# Side-chain changes in a nanobody against an anti-sigma factor antagonist

Target, an anti-sigma factor antagonist from Eubacteriales: MLDINMKENGKELTVELKGELNVGTSPELEQALKGKLEEVDKLIFDLSGLEYISSAGLRVLLFSHQTVSKNGTMIIRNLTDEVKDIFEVTGFSDAMNIE

Starting nanobody, numbered sequentially along the chain: QVQLQESGGGLVQAGGSLRLSCAASGGISSFNVLAWFRQAPGKAREFAAGIDLVIGLSDYEDSVKGRFTISRDNAKNTMYLQMNSLKPEDTAVYYCAASSGLVLFSPWAPENLDYWGKGTQVTVSS

Predicted structure:
């Protein structure tokens, strides 16, 4: 189960995720982001409710980062312990702007 | 040309184990993803397990998590699927698959995998 909540404020987009971003749910986030990333200066993923992330999920974040970085900045906030461990073993801790 | 060949399928009682092998001619180190799919009678072919060599993680479909383990041996150019605690619903033709193409959103969508084996039957009796 994955709940996606998007909040727009000017050219800033905040994406709040709750549940798991896994093989089955990663397409849901991909679809929700479709067409939205090209218009923002700042993309924030609030992951305080995210309990797990798979390789498929990390690819959605990576693609989002690559897309937004052409014109703006992506920030990841509020990693849970399990997702933080996954970011560390995959190198995402070093590759991403984490607050 | 890369060719993938599965082996290790067969008949096993529920609760048993099997290890599938997928030999890759030309080696497995050039691939970005390696995967096992399965197709039960009358169903679409579905992702079971994969190694994402770009990200460095293995992904599993929820129904096999904790029971199946995907691995590889670069020296033998072989990918493996260790299947433990097998259930009748695991009965399917199992396919190995791989891609060396560009990283895509949906790495485990069948249309994004360039190379496929011919499949090996796994039958789990109760």
């Amino acid at each position: 189960m994955l709940d996606i909540n998007m909040k727009e404020n000017g050219k800033e987009l905040t994406v709040e995720l709750k549940g798991e971003l896994n093989v089955g749910t990663s397409p849901e986030l991909e679809q929700a982001l479709k067409g939205k990333l090209e218009e923002v200066d700042k993309l924030i993923f609030d992951l305080s409710g995210l309990e797990y992330i798979s390789s498929a999920g990390l690819r959605v974040l990576l693609f989002s980062h690559q897309t937004v970085s052409k014109n703006g900045t992506m920030i990841i906030r509020n990693l849970t312990d399990e997702v933080k461990d996954i970011f560390e073993v995959t190198g995402f801790s070093d590759a991403m702007n984490i607050e | 040309q890369v060719q993938l060949q599965e082996s290790g399928g067969g008949l096993v009682q529920a609760g048993g184990s099997l290890r599938l092998s997928c030999a890759a001619s030309g080696g497995i180190s050039s691939f970005n993803v390696l995967a096992w799919f399965r197709q039960a009678p009358g169903k679409a072919r579905e992702f079971a397990a994969g190694i994402d060599l770009v990200i460095g993680l293995s992904d599993y479909e929820d129904s096999v998590k904790g029971r199946f383990t995907i691995s590889r041996d670069n020296a033998k150019n072989t990918m493996y699927l260790q299947m433990n605690s097998l259930k009748p619903e695991d009965t399917a033709v199992y396919y190995c698959a791989a891609s060396s193409g560009l990283v895509l959103f949906s790495p485990w969508a069948p249309e994004n995998l360039d190379y496929w084996g011919k499949g090996t039957q796994v039958t789990v009796s109760s």

All structures and all gains or losses in binding are computed predictions, and none has been checked by experiment.

## Step 1. G101K/L102D

The double change G101K/L102D is superior to the starting design by the score. Both positions lie in the binder's CDR3, and neither holds a steady contact with the target before or after, so the interface does not explain the gain. The new charges may influence the loop's shape, but neither can be credited separately. This variant becomes the template.

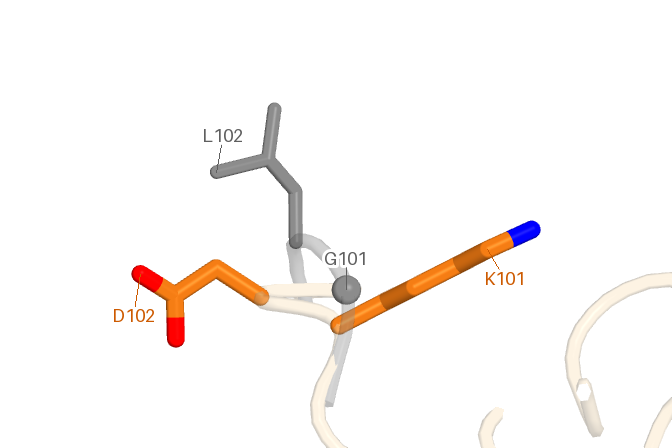
G101K/L102D, with no target residue near enough to draw; close-ups show old side chains in gray, new ones in orange and target residues in blue. Only one of the repeated predictions is pictured each time, with dashes for its possible hydrogen bonds; the text counts only contacts that most of the models share.

## Step 2. V33D/D59E

Together, V33D/D59E are predicted to be severely damaging. In CDR1, Val33 only grazes the target's Arg59, whereas Asp33 forms a salt bridge with it. In CDR2, Asp59 packs against target Val23, Ser54 and Ser55 and hydrogen-bonds to the backbone of Ser55 and Ala56. The longer Glu59 rearranges these bonds.

Nearby, the binder gains contacts through Val54 and Ser106, but Asp52 loses its hydrogen bond to target Ser55, and Ile55 and Val103 lose contacts with target Arg59. A new salt bridge does not guarantee a better design, and the template stands.

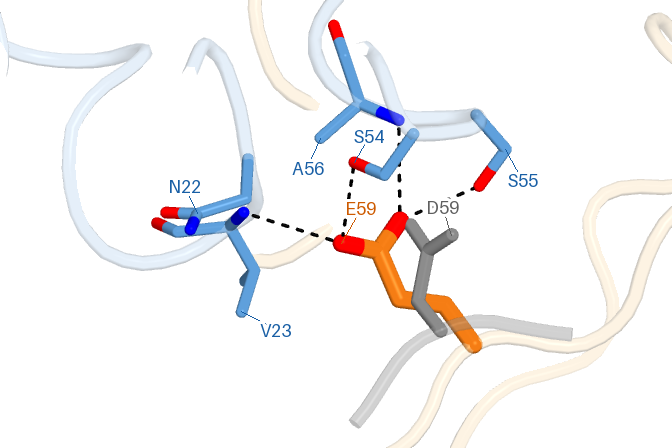
D59E beside target Asn22, Val23, Ser54, Ser55 and Ala56.

## Step 3. I55E/D59W

The CDR2 pair I55E/D59W is far inferior by the score. The template's Ile55 lies against target Ser55, Leu58, Arg59, Thr90 and Phe92, a largely nonpolar patch likely to disfavor a charge. Tryptophan, meanwhile, puts a bulky ring where a small carboxylate accepted hydrogen bonds. The variant has no reliable modelled pose, and either change could be responsible. Both are discarded.

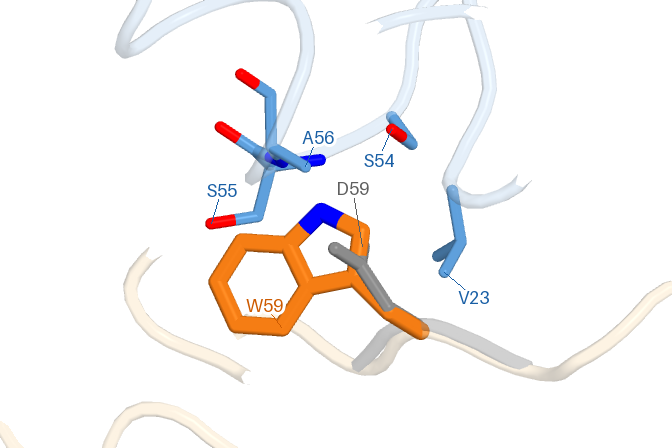
D59W, laid onto the earlier design's pose, with target Val23, Ser54, Ser55 and Ala56.

## Step 4. I55V

Shortening the binder's Ile55 by one carbon, I55V, is predicted to be damaging. Valine still touches target Ser55, Leu58 and Thr90 but no longer reaches Arg59 or Phe92. The patch appears to need reach as well as hydrophobic character, so isoleucine stays.

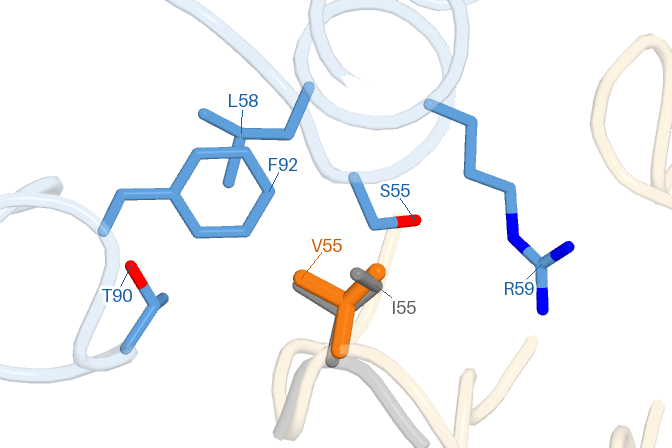
I55V against target Ser55, Leu58, Arg59, Thr90 and Phe92.

## Step 5. I55S

With I55S, the design is greatly inferior by the score, and it cannot be placed on the target with confidence. Serine is smaller than valine and also polar, so it probably leaves most of the patch around target Leu58 and Phe92 uncovered. The template is unchanged.

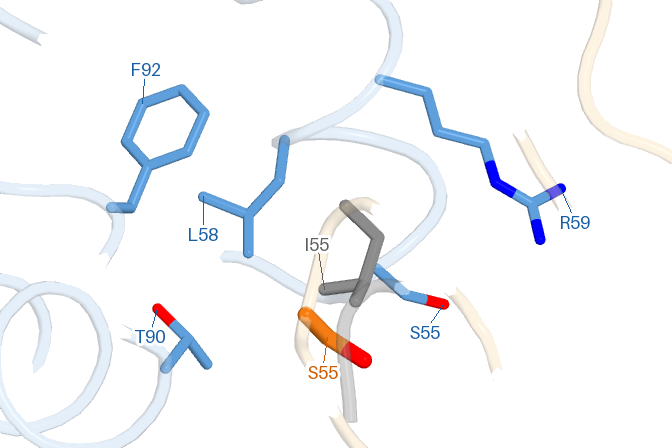
I55S with target Ser55, Leu58, Arg59, Thr90 and Phe92.

## Step 6. D59L

D59L is predicted to be highly damaging, and no dependable pose emerges. Leucine resembles aspartate in size and branching but cannot accept hydrogen bonds. Target Ser55 and Ala56 lie at the start of a helix, where exposed backbone NH groups typically welcome a carboxylate. Losing that pairing is the likely cost, and the binder keeps Asp59.

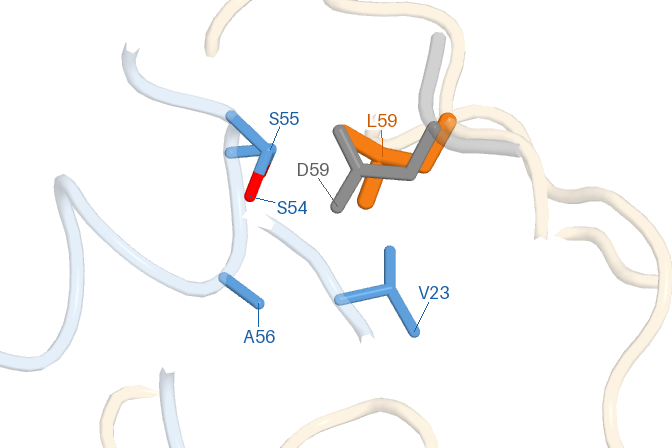
D59L, overlaid on the earlier design's pose, near target Val23, Ser54, Ser55 and Ala56.

## Step 7. L57S/S106Y

Combining L57S/S106Y gives a design far inferior by the score. In the template, Leu57 of CDR2 rests on target Ser55 and Thr90, while Ser106 of CDR3 hydrogen-bonds to target Glu30. The changes remove nonpolar surface at one site and add bulk at the other. The variant's pose is uncertain, and the two effects cannot be separated. Neither change is kept.

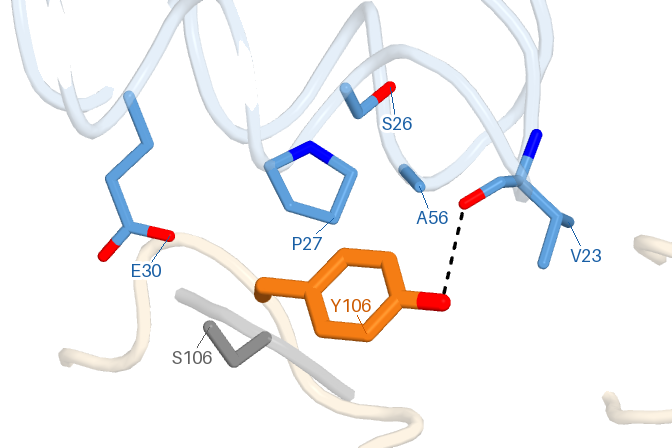
S106Y near target Val23, Ser26, Pro27, Glu30 and Ala56.

## Step 8. L57V

The conservative change L57V is predicted to be strongly damaging, again without a trustworthy pose. Valine is hydrophobic but shorter, and it branches closer to the backbone, so it may fail to reproduce leucine's fit against target Ser55 and Thr90. This sensitivity suggests that L57S could account for the loss in step 7. Leu57 remains in the binder.

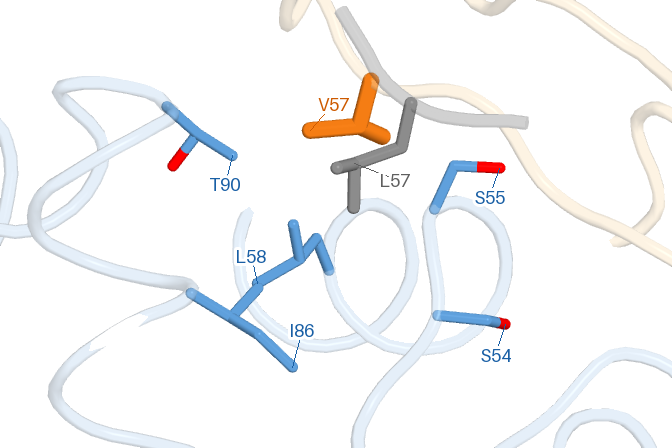
L57V with target Ser54, Ser55, Leu58, Ile86 and Thr90.

## Step 9. D59E

On its own, D59E is far inferior by the score. The binder's Glu59 hydrogen-bonds to the backbone of target Val23 and Ala56 and also to Ser54 and Ser55, but it gives up aspartate's bond to the Ser55 backbone. These plausible contacts do not readily explain so large a loss. The extra methylene may impose strain or a poorer geometry.

The change is rejected. It is also sufficient to explain step 2, which leaves the effect of V33D unknown.

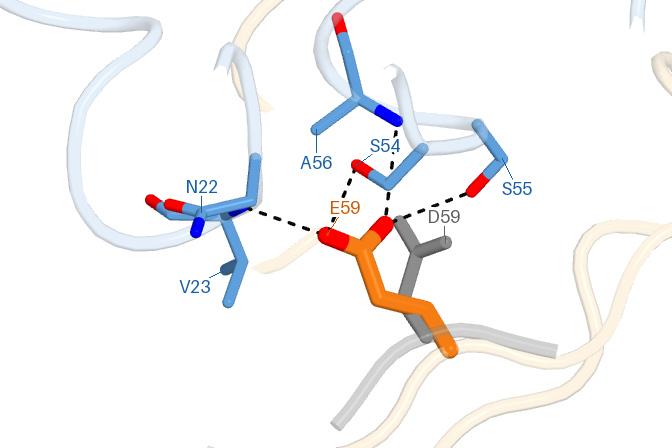
D59E alone, with target Asn22, Val23, Ser54, Ser55 and Ala56.

## Step 10. V33F

In CDR1, V33F is predicted to be advantageous. Where valine scarcely meets the target's Arg59, phenylalanine packs against it. An aromatic ring suits arginine because it can cover both the aliphatic stem and the flat, charged tip.

This apparently outweighs the loss of binder contacts from Ile55 to target Ser55, Ser106 to target Glu30, and Pro107 to target Ala56. Phe33 joins the template.

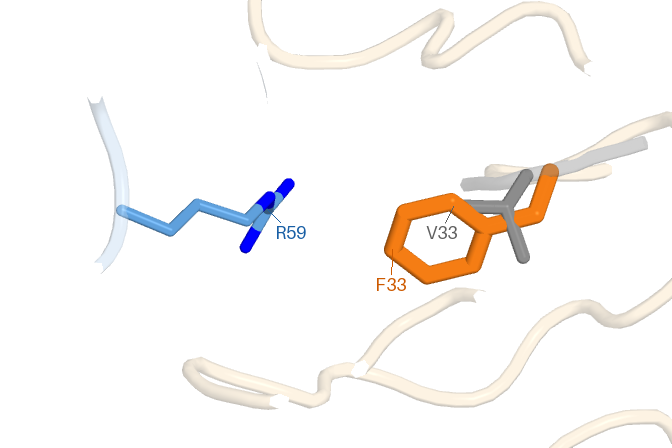
V33F beside target Arg59.

## Step 11. S58F

The CDR2 change S58F is inferior by the score. Serine makes only marginal contact with the target's Tyr52, and phenylalanine gets no better purchase. The neighboring binder residue, Asp59, also stops packing against target Ser54. The ring may disturb a sensitive neighbor while adding little itself, and it is not retained.

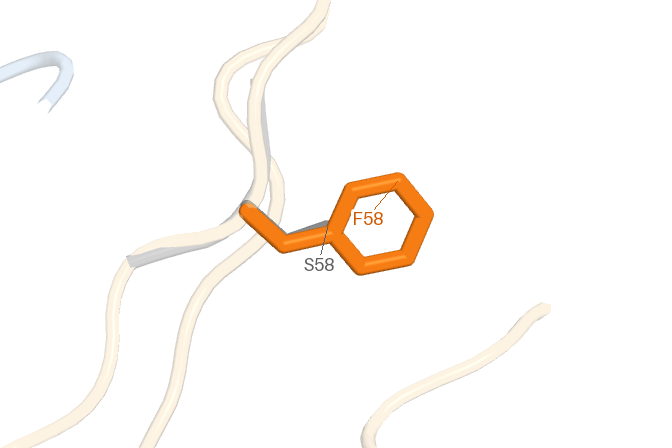
S58F, with no target residue close enough to show.

## Step 12. F33Y/I55E

F33Y/I55E is predicted to be very damaging, and the complex cannot be modelled with confidence. One change adds a hydroxyl to the ring on target Arg59. The other puts a charge where isoleucine covers target Leu58, Arg59, Thr90 and Phe92. Steps 4 and 5 make I55E the likelier cause, although tyrosine is not tested alone. The template keeps Phe33 and Ile55.

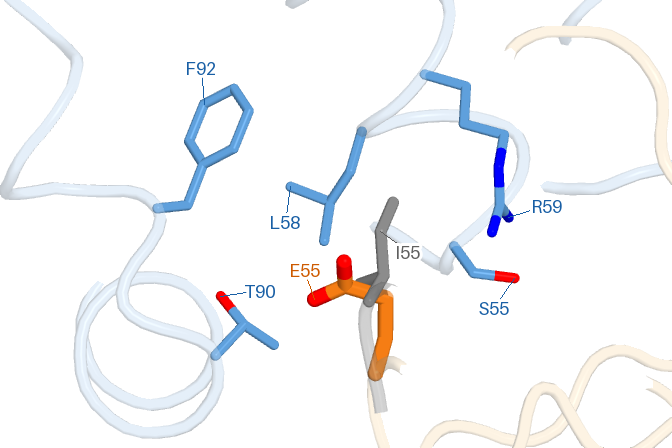
I55E among target Ser55, Leu58, Arg59, Thr90 and Phe92.

## Step 13. S58M/S106R

The pair S58M/S106R is predicted to be tolerated, scoring about level with the template. Like serine, the binder's Met58 only brushes target Tyr52. Arg106 turns a faint contact with target Glu30 into packing and a salt bridge. Solvent exposure may weaken this ion pair, or the two changes may offset each other. With no clear gain, neither is carried forward.

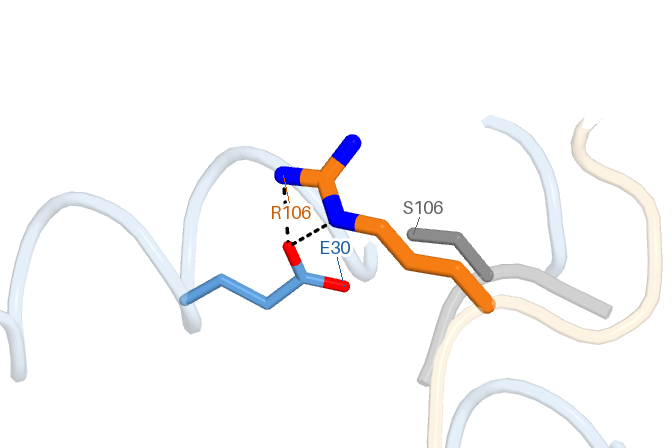
S106R beside target Glu30.

## Step 14. L104M/P107A

In CDR3, L104M/P107A is inferior by the score. Leu104 packs against target Leu62, Phe63 and Gln66, and its backbone hydrogen-bonds to target Arg59. Methionine keeps only the Leu62 and Phe63 contacts. Pro107 also lies against target Arg59, whereas alanine has no lasting contact and may leave the loop more flexible. Either change could contribute, and both are dropped.

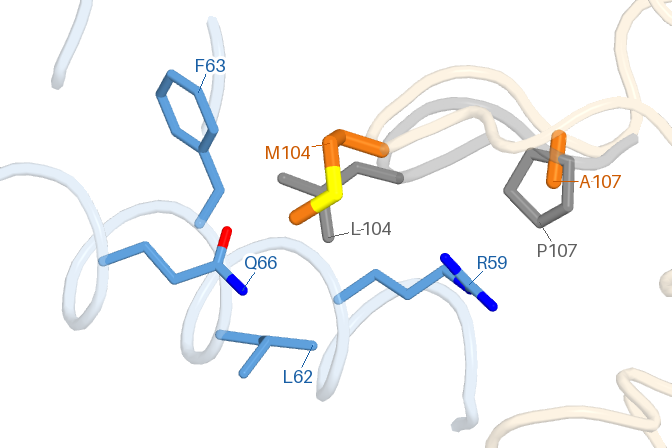
L104M/P107A with target Arg59, Leu62, Phe63 and Gln66.

## Step 15. F105L

F105L proves superior by the score. The leucine in CDR3 touches the same target residues as phenylalanine: Glu30, Val60 and Phe63. Elsewhere, the binder's Ile55 regains target Ser55 and loses Leu58. These contacts give no clear reason for the gain, though a smaller aliphatic side chain may sit more comfortably on this helical surface. Leu105 enters the template.

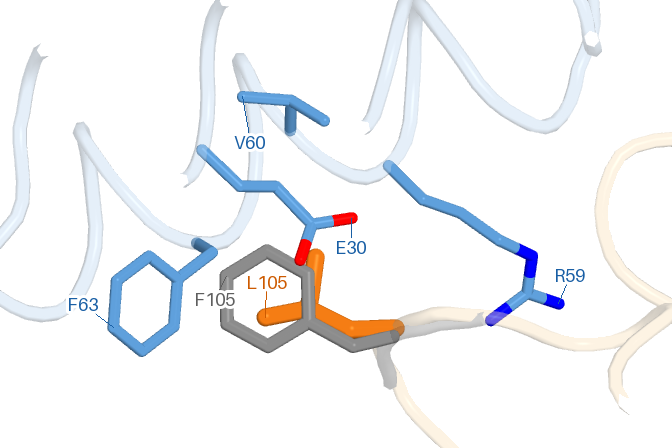
F105L with target Glu30, Arg59, Val60 and Phe63.

## Step 16. S99T

The CDR3 change S99T is predicted to be tolerated, leaving the score essentially unchanged. Neither serine nor threonine steadily contacts the target. The binder's Ile55 recovers target Leu58 while Leu105 loses target Glu30, with no evident net benefit. Ser99 is retained.

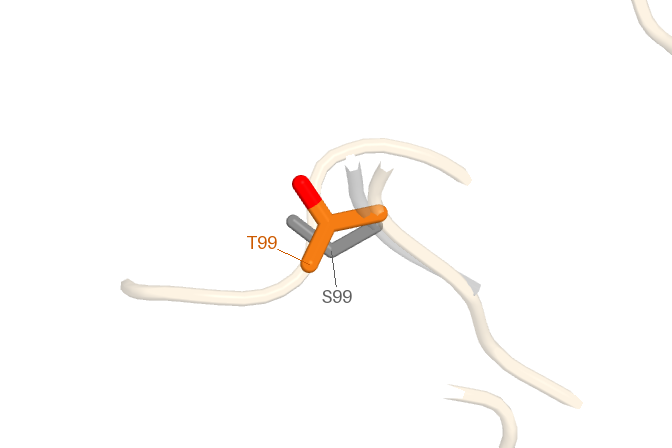
S99T, with no target residue within drawing range.

## What the target wants from a binder

The best design carries V33F/G101K/L102D/F105L and is far superior to the starting nanobody by the score, with a confidently modelled interface.

Its sequence is: QVQLQESGGGLVQAGGSLRLSCAASGGISSFNFLAWFRQAPGKAREFAAGIDLVIGLSDYEDSVKGRFTISRDNAKNTMYLQMNSLKPEDTAVYYCAASSKDVLLSPWAPENLDYWGKGTQVTVSS

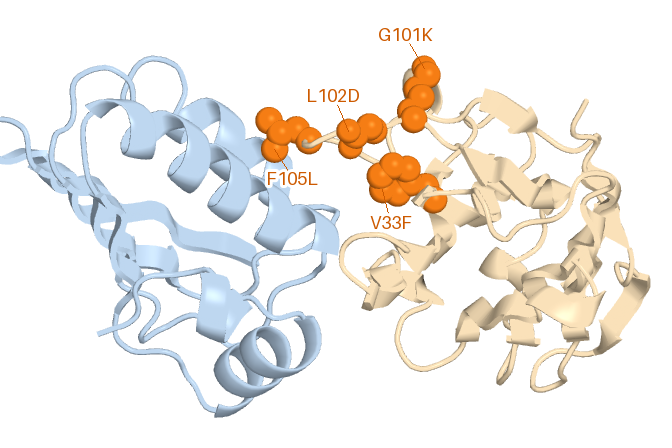
The final complex, with the target in pale blue, the binder in pale orange and side chains that differ from the start as orange spheres.

The predictions favor a binder that surrounds the target's Arg59. Binder Asp52 supplies a salt bridge, Phe33, Ile55 and Pro107 supply packing, and the backbones of Val103 and Leu104 supply hydrogen bonds. At position 33, an aromatic ring is preferred to valine.

CDR2 appears to need a precise fit. The predictions favor the short carboxylate of Asp59 at the backbone of target Ser55 and Ala56, Ile55 reaching target Thr90 and Phe92, and Leu57 against target Ser55 and Thr90.

In CDR3, Leu104 and Leu105 cover target Val60, Leu62 and Phe63, with leucine preferred to phenylalanine at 105. Lys101 and Asp102 are favored as a pair despite making no steady contact. Binder Phe47 and Trp108 rest on target Val23, framework Asp62 hydrogen-bonds to target Asn22, and framework Lys65 pairs with target Glu20, but none of these is varied here.

The predictions argue against smaller or polar side chains at binder positions 55 and 57, a longer or nonpolar replacement for Asp59, and phenylalanine at 58. They also give little reason to expect a gain from an added salt bridge alone.